# Reading a nanobody interface on ribosomal protein S3AE

The target was ribosomal protein S3AE, with this sequence: MTPTPALRQPCPPGACDCGREALLENADSDARILRLTRAEEKRLLERLENLESLADLEKMQQRIYEQLGLRVAVAPGFNEVRSMRGMAVQIDTLPGLCRKTRQAIPTAIRRALEKRPEIAYSLLNAHDLFRDT

The starting binder was a nanobody, with this sequence: EVQLVESGGGVVQPGRSLRLSCAASGFTLSDYFIHWVRQAPGKGLEWIGNILFQGTTLYNPSLKSLVTISRDDSTNTLYLQMNSLRAEDTAIYYCARSLKPYGVPDMRRLAYWGKGTLVTVSS

The two are predicted to dock like this:
């Protein structure tokens, strides 16, 4: 085995239909998402749960996009932005991305915003249309 | 070259509906955060709403019962449906795109704007 990064192992039978095998069969596909092994996923989720600032969130969104090809968006829902639960967290549906992982990443981000509400308030200030007066 | 071209503005009577279009070129609309923003005469910018890359829409709460944002990916066109128009809805309406296809949409960092389309609500 070369020292190349390990690929994510297949899901247990019946656990998900992420299309891992179809992705590997297509030589022209972008398989970067498969670099997110279960060990790497655990580290990613822990990192996201412990975001330190809005800049840290943006840095992590950039790294996820560059390293995995996965788009992550966090935006205030205007009526819900008065609370951390009103944050719209949107993530790609990519071939190779397990449904459980697609749900876990937004959950980790919301937990971080609950632990550090100042990040959510920074999002509000960056998006607040009423500050223009 | 990234371009956004708004159309569909004009003079319309109070109580009527109007649909504005934003034709995008040089990029795929579904890859970015796209916003509708308006500016009434002598006023600042007012955010109407946006559409996220997977089609989720978010609205200014003061306007959400009056507006609907939609996207047609086959024509790469964004729409703003406005209902029950009032005189205070008179404004220049813009569509604008975020700089990056990910991250946090920030109104202050909207990189690309159309030239706007004027809507005048008058008897």
């Amino acid at each position: 085995m070369t020292p190349t990064p390990a690929l994510r192992q297949p899901c247990p039978p019946g656990a998900c239909d992420c299309g891992r095998e179809a992705l590997l069969e297509n030589a022209d596909s972008d398989a970067r998402i498969l670099r997110l092994t279960r060990a790497e996923e655990k580290r990613l989720l822990e990192r996201l749960e412990n975001l330190e600032s809005l800049a840290d969130l943006e840095k992590m969104q950039q790294r996820i996009y560059e390293q995995l090809g996965l788009r992550v968006a966090v935006a205030p829902g205007f009526n819900e932005v008065r609370s951390m639960r009103g944050m719209a967290v949107q993530i790609d549906t990519l071939p190779g991305l397990c449904r459980k992982t697609r749900q876990a990443i937004p959950t980790a981000i919301r937990r971080a915003l609950e632990k550090r509400p100042e990040i959510a308030y920074s999002l509000l200030n960056a998006h607040d249309l009423f500050r223009d007066t | 070259e990234v371009q956004l071209v708004e159309s569909g503005g004009g003079v319309v009577q109070p109580g009527r509906s109007l649909r504005l279009s934003c034709a995008a070129s040089g990029f795929t609309l579904s890859d970015y955060f796209i916003h509708w923003v308006r500016q009434a005469p002598g006023k600042g910018l007012e955010w109407i709403g946006n559409i996220l890359f997977q089609g989720t829409t978010l609205y200014n709460p003061s306007l959400k019962s009056l507006v609907t944002i939609s996207r047609d990916d086959s024509t790469n066109t964004l729409y703003l449906q406005m209902n029950s128009l009032r005189a205070e809805d008179t404004a220049i309406y813009y569509c604008a795109r975020s700089l990056k296809p990910y991250g946090v949409p920030d109104m202050r960092r909207l990189a690309y704007w159309g030239k706007g389309t004027l809507v005048t609500v008058s008897s």

The site spanned strands, helices and loops of the target. Its strands offered the backbone of Val72 and Val74, the small side chains of Ala73 and Ala75, and polar Gln90. One helix supplied Glu58, Gln61, Gln62 and Tyr65, another supplied Leu123, Ala126 and His127, and loops added Arg71, Phe78 and Arg82. Residues are numbered sequentially along each chain, not by an antibody scheme.

Every structure and binding outcome here came from computer prediction, with nothing measured. Each candidate carried one change to the nanobody and was compared with the template, meaning the best design up to that point.

## The central strand and its flanks

We begin in CDR3 with Pro105→Ala, which was predicted to strengthen binding greatly. Proline had rested against the target's Ala75. Alanine kept that contact and added a backbone-to-backbone hydrogen bond with the target's Val74. Proline has no amide hydrogen to donate, so replacing it probably let the loop pair more fully with the strand. This candidate became the template.

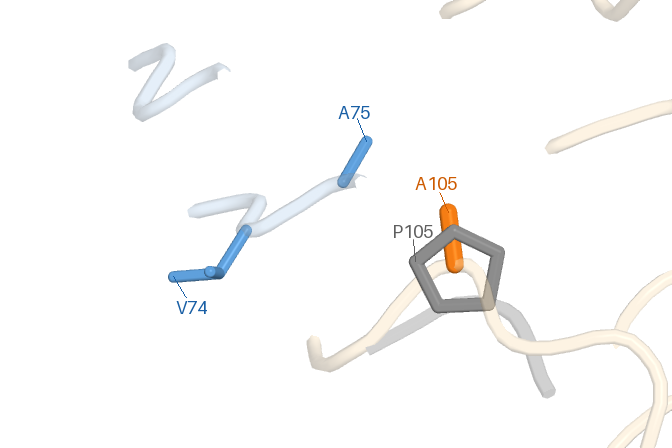
Pro105→Ala is shown with the old side chain in gray, the new one in orange, and the target's Val74 and Ala75 in blue. The close-ups each come from a single predicted structure, whose polar contacts are dashed; the text goes by what most predictions agree on, which may be fewer bonds.

In the same loop, Tyr102→Arg scored far below the template. Tyrosine had lain against the target's Gln61, Gln62, Tyr65 and Arg71. With arginine, the nanobody could not be placed reliably, leaving no new contacts to interpret. Losing the ring while bringing a positive charge near the target's Arg71 was a plausible cause.

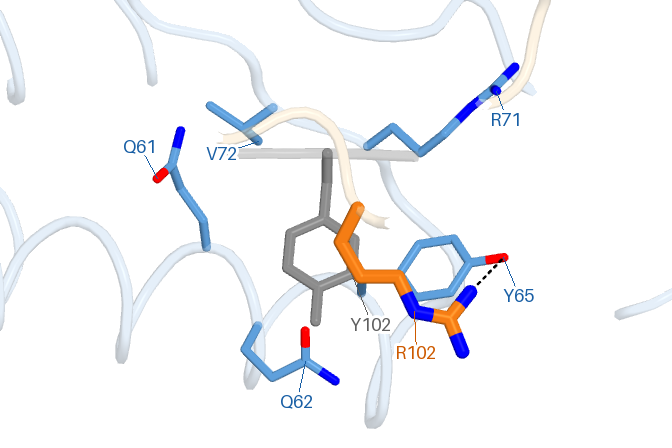
Tyr102→Arg appears with the target's Gln61, Gln62, Tyr65 and Arg71.

Over in CDR1, Phe33→Val reduced predicted binding. The phenyl ring had covered the target's Ala73, which valine hardly reached. The binder's Phe53 also gained a backbone hydrogen bond to the target's Gln90 and lost contact with its Ile91. An alanine projects very little from a strand, so the binder probably had to supply the reach and shape to cover it.

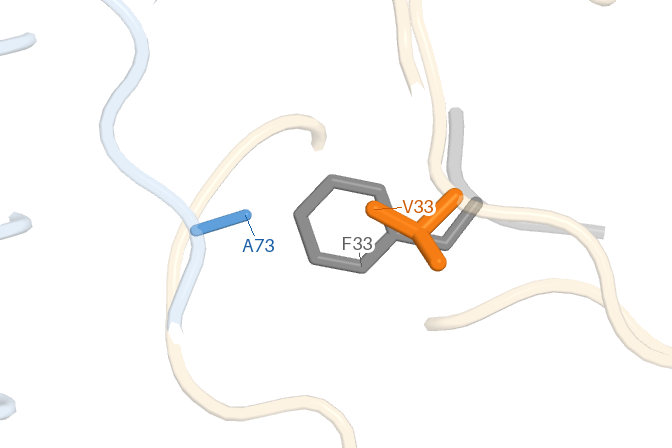
Phe33→Val is drawn beside the target's Ala73.

The candidate with Phe53→Glu, in CDR2, ranked far lower. Phenylalanine had spread across the target's Arg71, Ala73, Ile91 and Asp92, whereas glutamate gave no dependable bound arrangement. The nearby arginine might seem to invite an acid, but this patch also held nonpolar side chains and an aspartate, which likely suited a neutral ring much better.

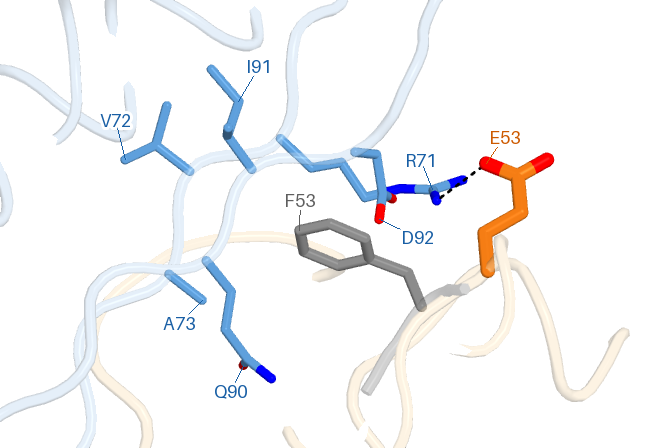
Phe53→Glu is seen among the target's Arg71, Ala73, Gln90, Ile91 and Asp92.

## The acidic spot on the helix

Back in CDR3, Arg109→Val was predicted to weaken binding sharply. Arginine had formed a salt bridge with the target's Glu58, and valine made no lasting contact with the target. Some CDR2 contacts shifted too, but the simplest reading was that a short hydrocarbon had nothing to offer the carboxylate.

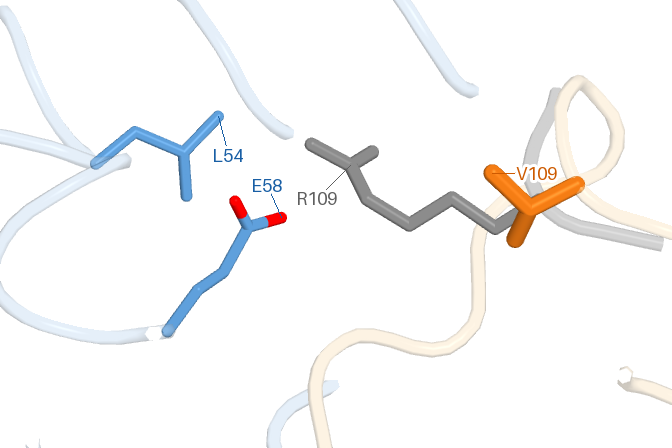
Arg109→Val is shown near the target's Leu54 and Glu58.

At the same position, Arg109→His ranked higher and became the new template. The salt bridge gave way to a glancing contact with the target's Glu58, so the contacts did not explain the gain. Histidine can still form hydrogen bonds, unlike valine, which suggested that polarity mattered here more than this particular salt bridge.

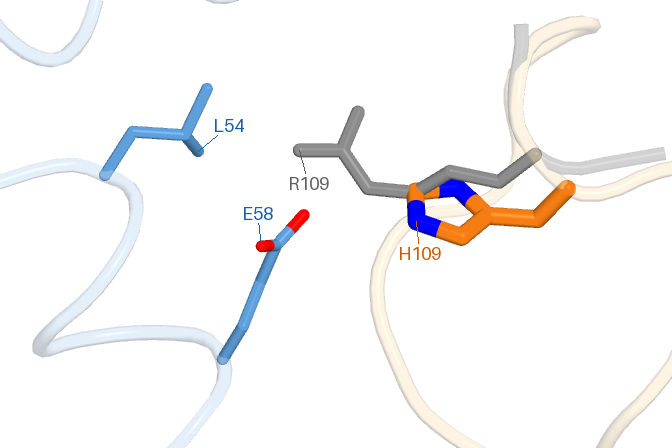
Arg109→His is drawn with the target's Leu54 and Glu58.

## The strand face and its borders

In CDR2, Leu52→Phe greatly reduced predicted binding. Leucine had touched the target's Ala75 and Gln90, while phenylalanine met Ala73 and Gln90. The binder's Phe53 lost its hold on those same two residues, and its Gln54 lost a hydrogen bond to the backbone of the target's Ile91. Despite new contacts farther away, the larger ring seemed to crowd its own neighbors.

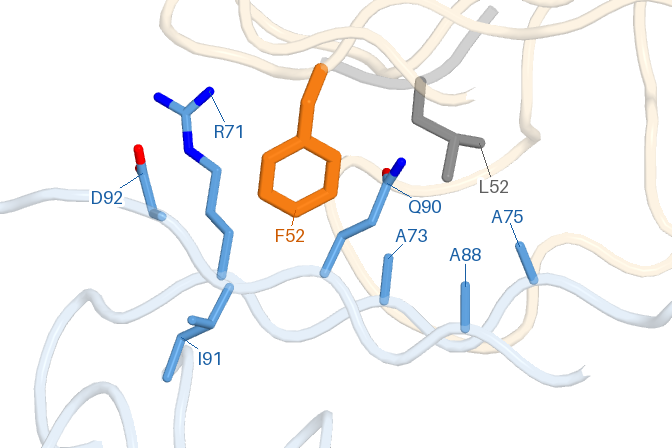
Leu52→Phe appears with the target's Ala73, Ala75, Gln90 and Ile91.

Tyr102→Trp, in CDR3, scored below the template. Tryptophan met the same target residues as tyrosine: Gln61, Gln62, Tyr65 and Arg71. However, the binder's Asp31 lost its salt bridge to that arginine, and its Pro101 came away from that tyrosine. The bulkier ring may have fitted only at the expense of surrounding contacts.

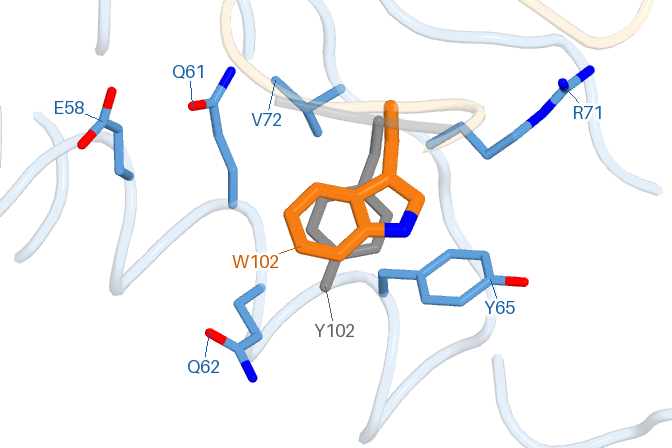
Tyr102→Trp is seen beside the target's Gln61, Gln62, Tyr65 and Arg71.

With Tyr59→Ala in CDR2, predicted binding was essentially unchanged, and the template was kept. Tyrosine had only brushed the target's Phe78, and alanine had no persistent contact. The binder's Pro101 also lost touch with the target's Arg71. The ring at position 59 apparently contributed little, despite its size.

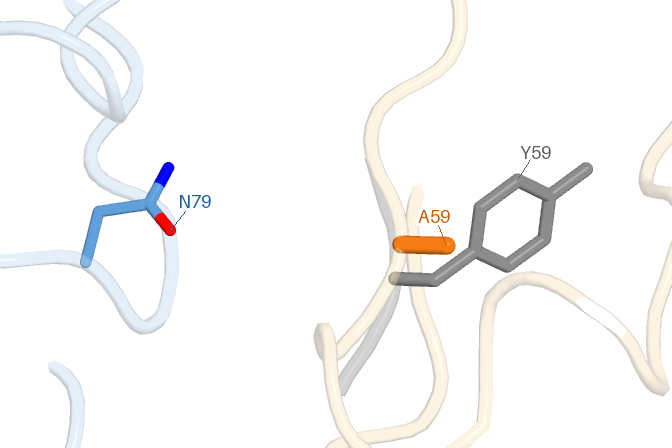
Tyr59→Ala is shown with the target's Asn79.

Nearby in CDR2, Thr56→Leu improved predicted binding and was carried forward. Threonine had hydrogen-bonded to the target's Gln90, whereas leucine lay against both Gln90 and Arg82. Such long polar side chains have hydrocarbon stems that a leucine can cover, which may have helped.

The effects also spread. The binder's Phe53 gained contact with the target's Val72 and a backbone hydrogen bond to its Gln90, and the binder's Asp106 reached the target's Pro76. Meanwhile, the binder's Leu52 loosened and its Asp31 lost the salt bridge, so no single contact could take the credit.

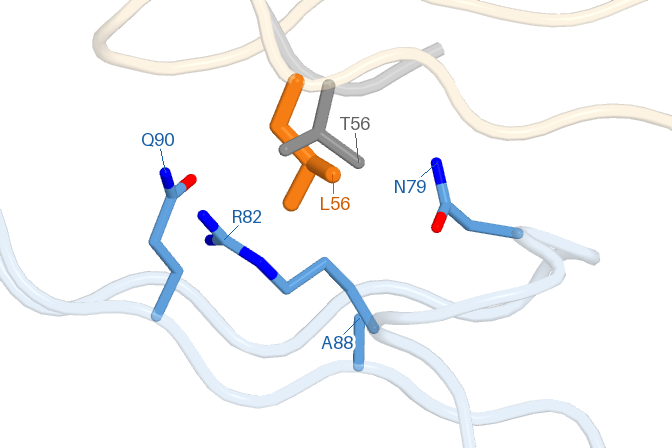
Thr56→Leu is drawn among the target's Asn79, Arg82, Ala88 and Gln90.

## The helices and the adjoining strands

Asp106→Tyr, in CDR3, ranked far worse than this template. Aspartate had sat against the target's Pro76 and His127. Tyrosine instead reached the target's Leu54 and Ala126 and hydrogen-bonded to its Glu58. Other contacts came and went, with the binder's Trp47 losing the target's Gly77 and the binder's Leu56 losing the target's Arg82. Fitting the ring against the helices may have shifted the nanobody away from those loops.

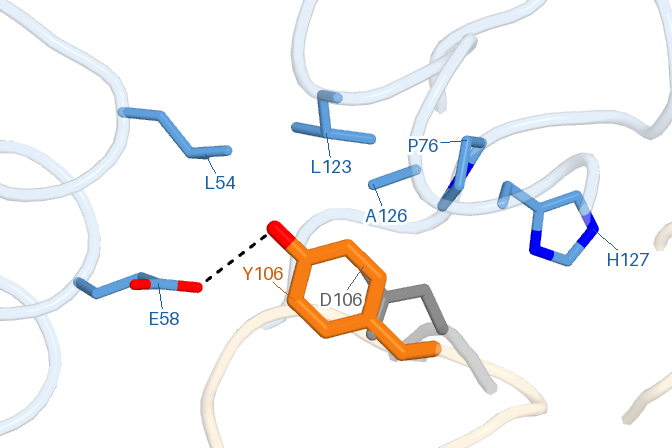
Asp106→Tyr appears with the target's Leu54, Glu58, Pro76, Ala126 and His127.

Also in CDR3, Tyr102→Thr was predicted to weaken binding. Threonine kept the target's Tyr65 and Arg71 and added a hydrogen bond to its Val72 backbone, but no longer reached its Gln61 or Gln62. CDR2 also lost contacts with the target's Asn79 and Arg82. The new bond apparently could not replace the ring's broad coverage.

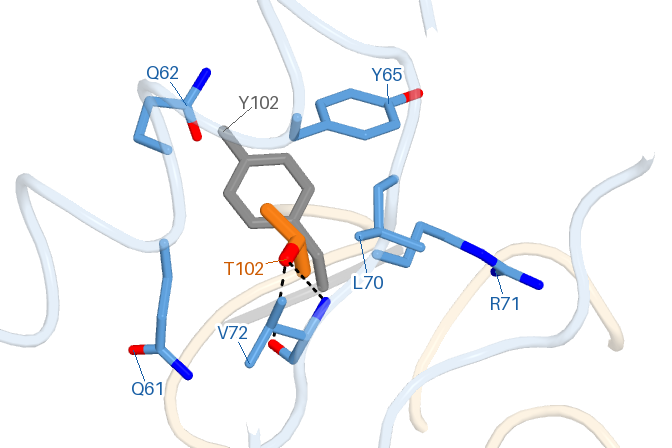
Tyr102→Thr is shown beside the target's Gln61, Gln62, Tyr65, Arg71 and Val72.

The CDR1 candidate Phe33→Met scored far below the template. Methionine only grazed the target's Ala73, where phenylalanine had packed. Among several shifts elsewhere, the binder's Gln54 lost a hydrogen bond to the target's Asp92. Taken with valine, this suggested that hydrophobicity alone was insufficient and that the flat, rigid ring mattered.

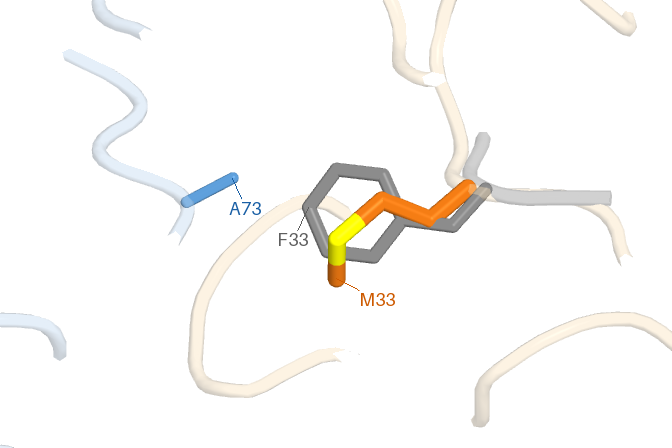
Phe33→Met is seen next to the target's Ala73.

Predicted binding after Leu52→Tyr, in CDR2, was much reduced. In this template, leucine made only light contact with the target's Ala75 and Gln90. Tyrosine pressed on the target's Ala73 and Gln90, as phenylalanine had, while the binder's Phe53 lost the target's Val72 and the binder's Trp47 lost the target's Gly77. Light contact, it seemed, did not mean there was room for a ring.

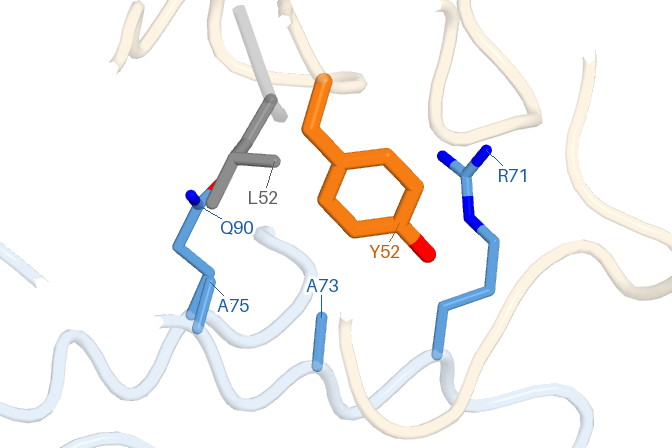
Leu52→Tyr is drawn with the target's Arg71, Ala73, Ala75 and Gln90.

Tyr102→Phe, in CDR3, ranked about level with the template, so tyrosine stayed. Phenylalanine preserved the contacts with the target's Gln61, Gln62, Tyr65 and Arg71, amid some gains and losses elsewhere. The hydroxyl therefore looked dispensable, and the six-membered ring appeared to be the useful part.

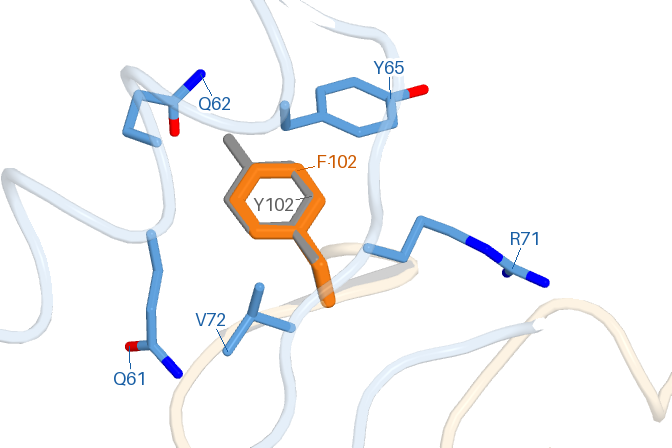
Tyr102→Phe appears beside the target's Gln61, Gln62, Tyr65 and Arg71.

Further along CDR3, Val104→Trp was predicted to weaken binding substantially. Valine had nestled against the target's Glu58 and Leu123. Tryptophan kept both, added the target's Leu54 and Ala126, and hydrogen-bonded to its Glu58. Yet alongside other gains, the binder's Trp47, Phe53 and Gln54 lost contacts with the target's Gly77, Val72 and Arg102, respectively. The large side chain may have acted as a wedge, touching more locally while spoiling the wider fit.

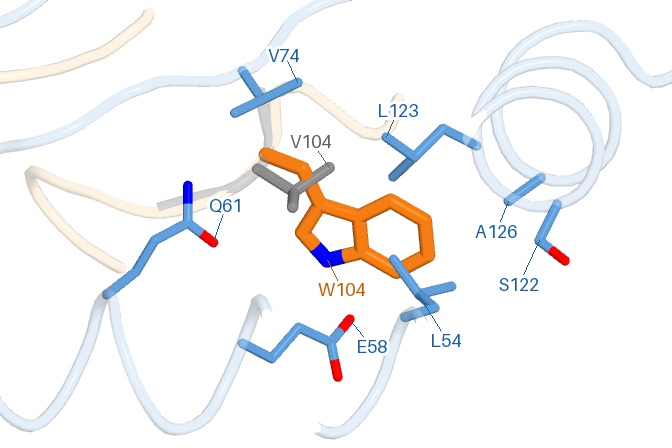
Val104→Trp is shown among the target's Leu54, Glu58, Leu123 and Ala126.

## The interface as a whole

The best design carried Pro105→Ala, Arg109→His and Thr56→Leu, and it ranked far above the start.

Its sequence was: EVQLVESGGGVVQPGRSLRLSCAASGFTLSDYFIHWVRQAPGKGLEWIGNILFQGLTLYNPSLKSLVTISRDDSTNTLYLQMNSLRAEDTAIYYCARSLKPYGVADMRHLAYWGKGTLVTVSS

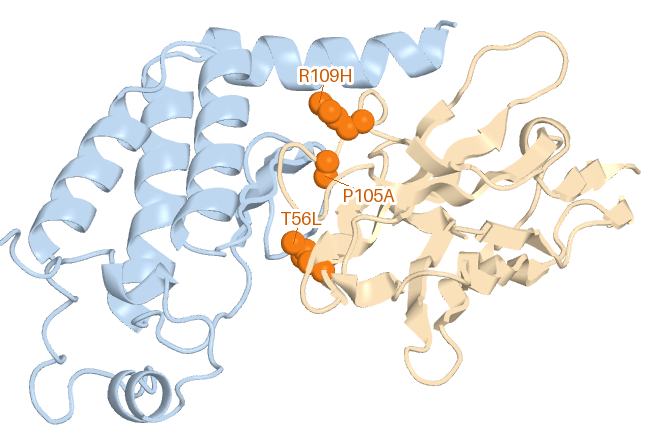
The whole final complex is shown with the target in pale blue, the binder in pale orange, and side chains that differ from the start as orange spheres.

So what did this target want from a binder? In the confidently modelled final complex, the binder's Gly103 and Ala105 paired with the target's backbone at Val72 and Val74, and the predictions favored a free backbone amide at position 105. They also favored a polar residue at 109. The binder's His109 hydrogen-bonded to the target's Glu58 in that complex, while the binder's Arg108 supplied a salt bridge to it.

Around this core, the predictions favored phenylalanine at binder positions 33 and 53 over the target's Ala73, tyrosine or phenylalanine at 102 against the helix, and leucine at 56 against the target's Arg82 and Gln90. Binder position 59 tolerated losing its ring.

The predictions argued against proline at 105, valine at 109, and the charged replacements tried at 53 and 102. They also disfavored aromatic bulk at 52, 104 and 106, where the smaller leucine, valine and aspartate ranked far better, even when a ring touched more of the target.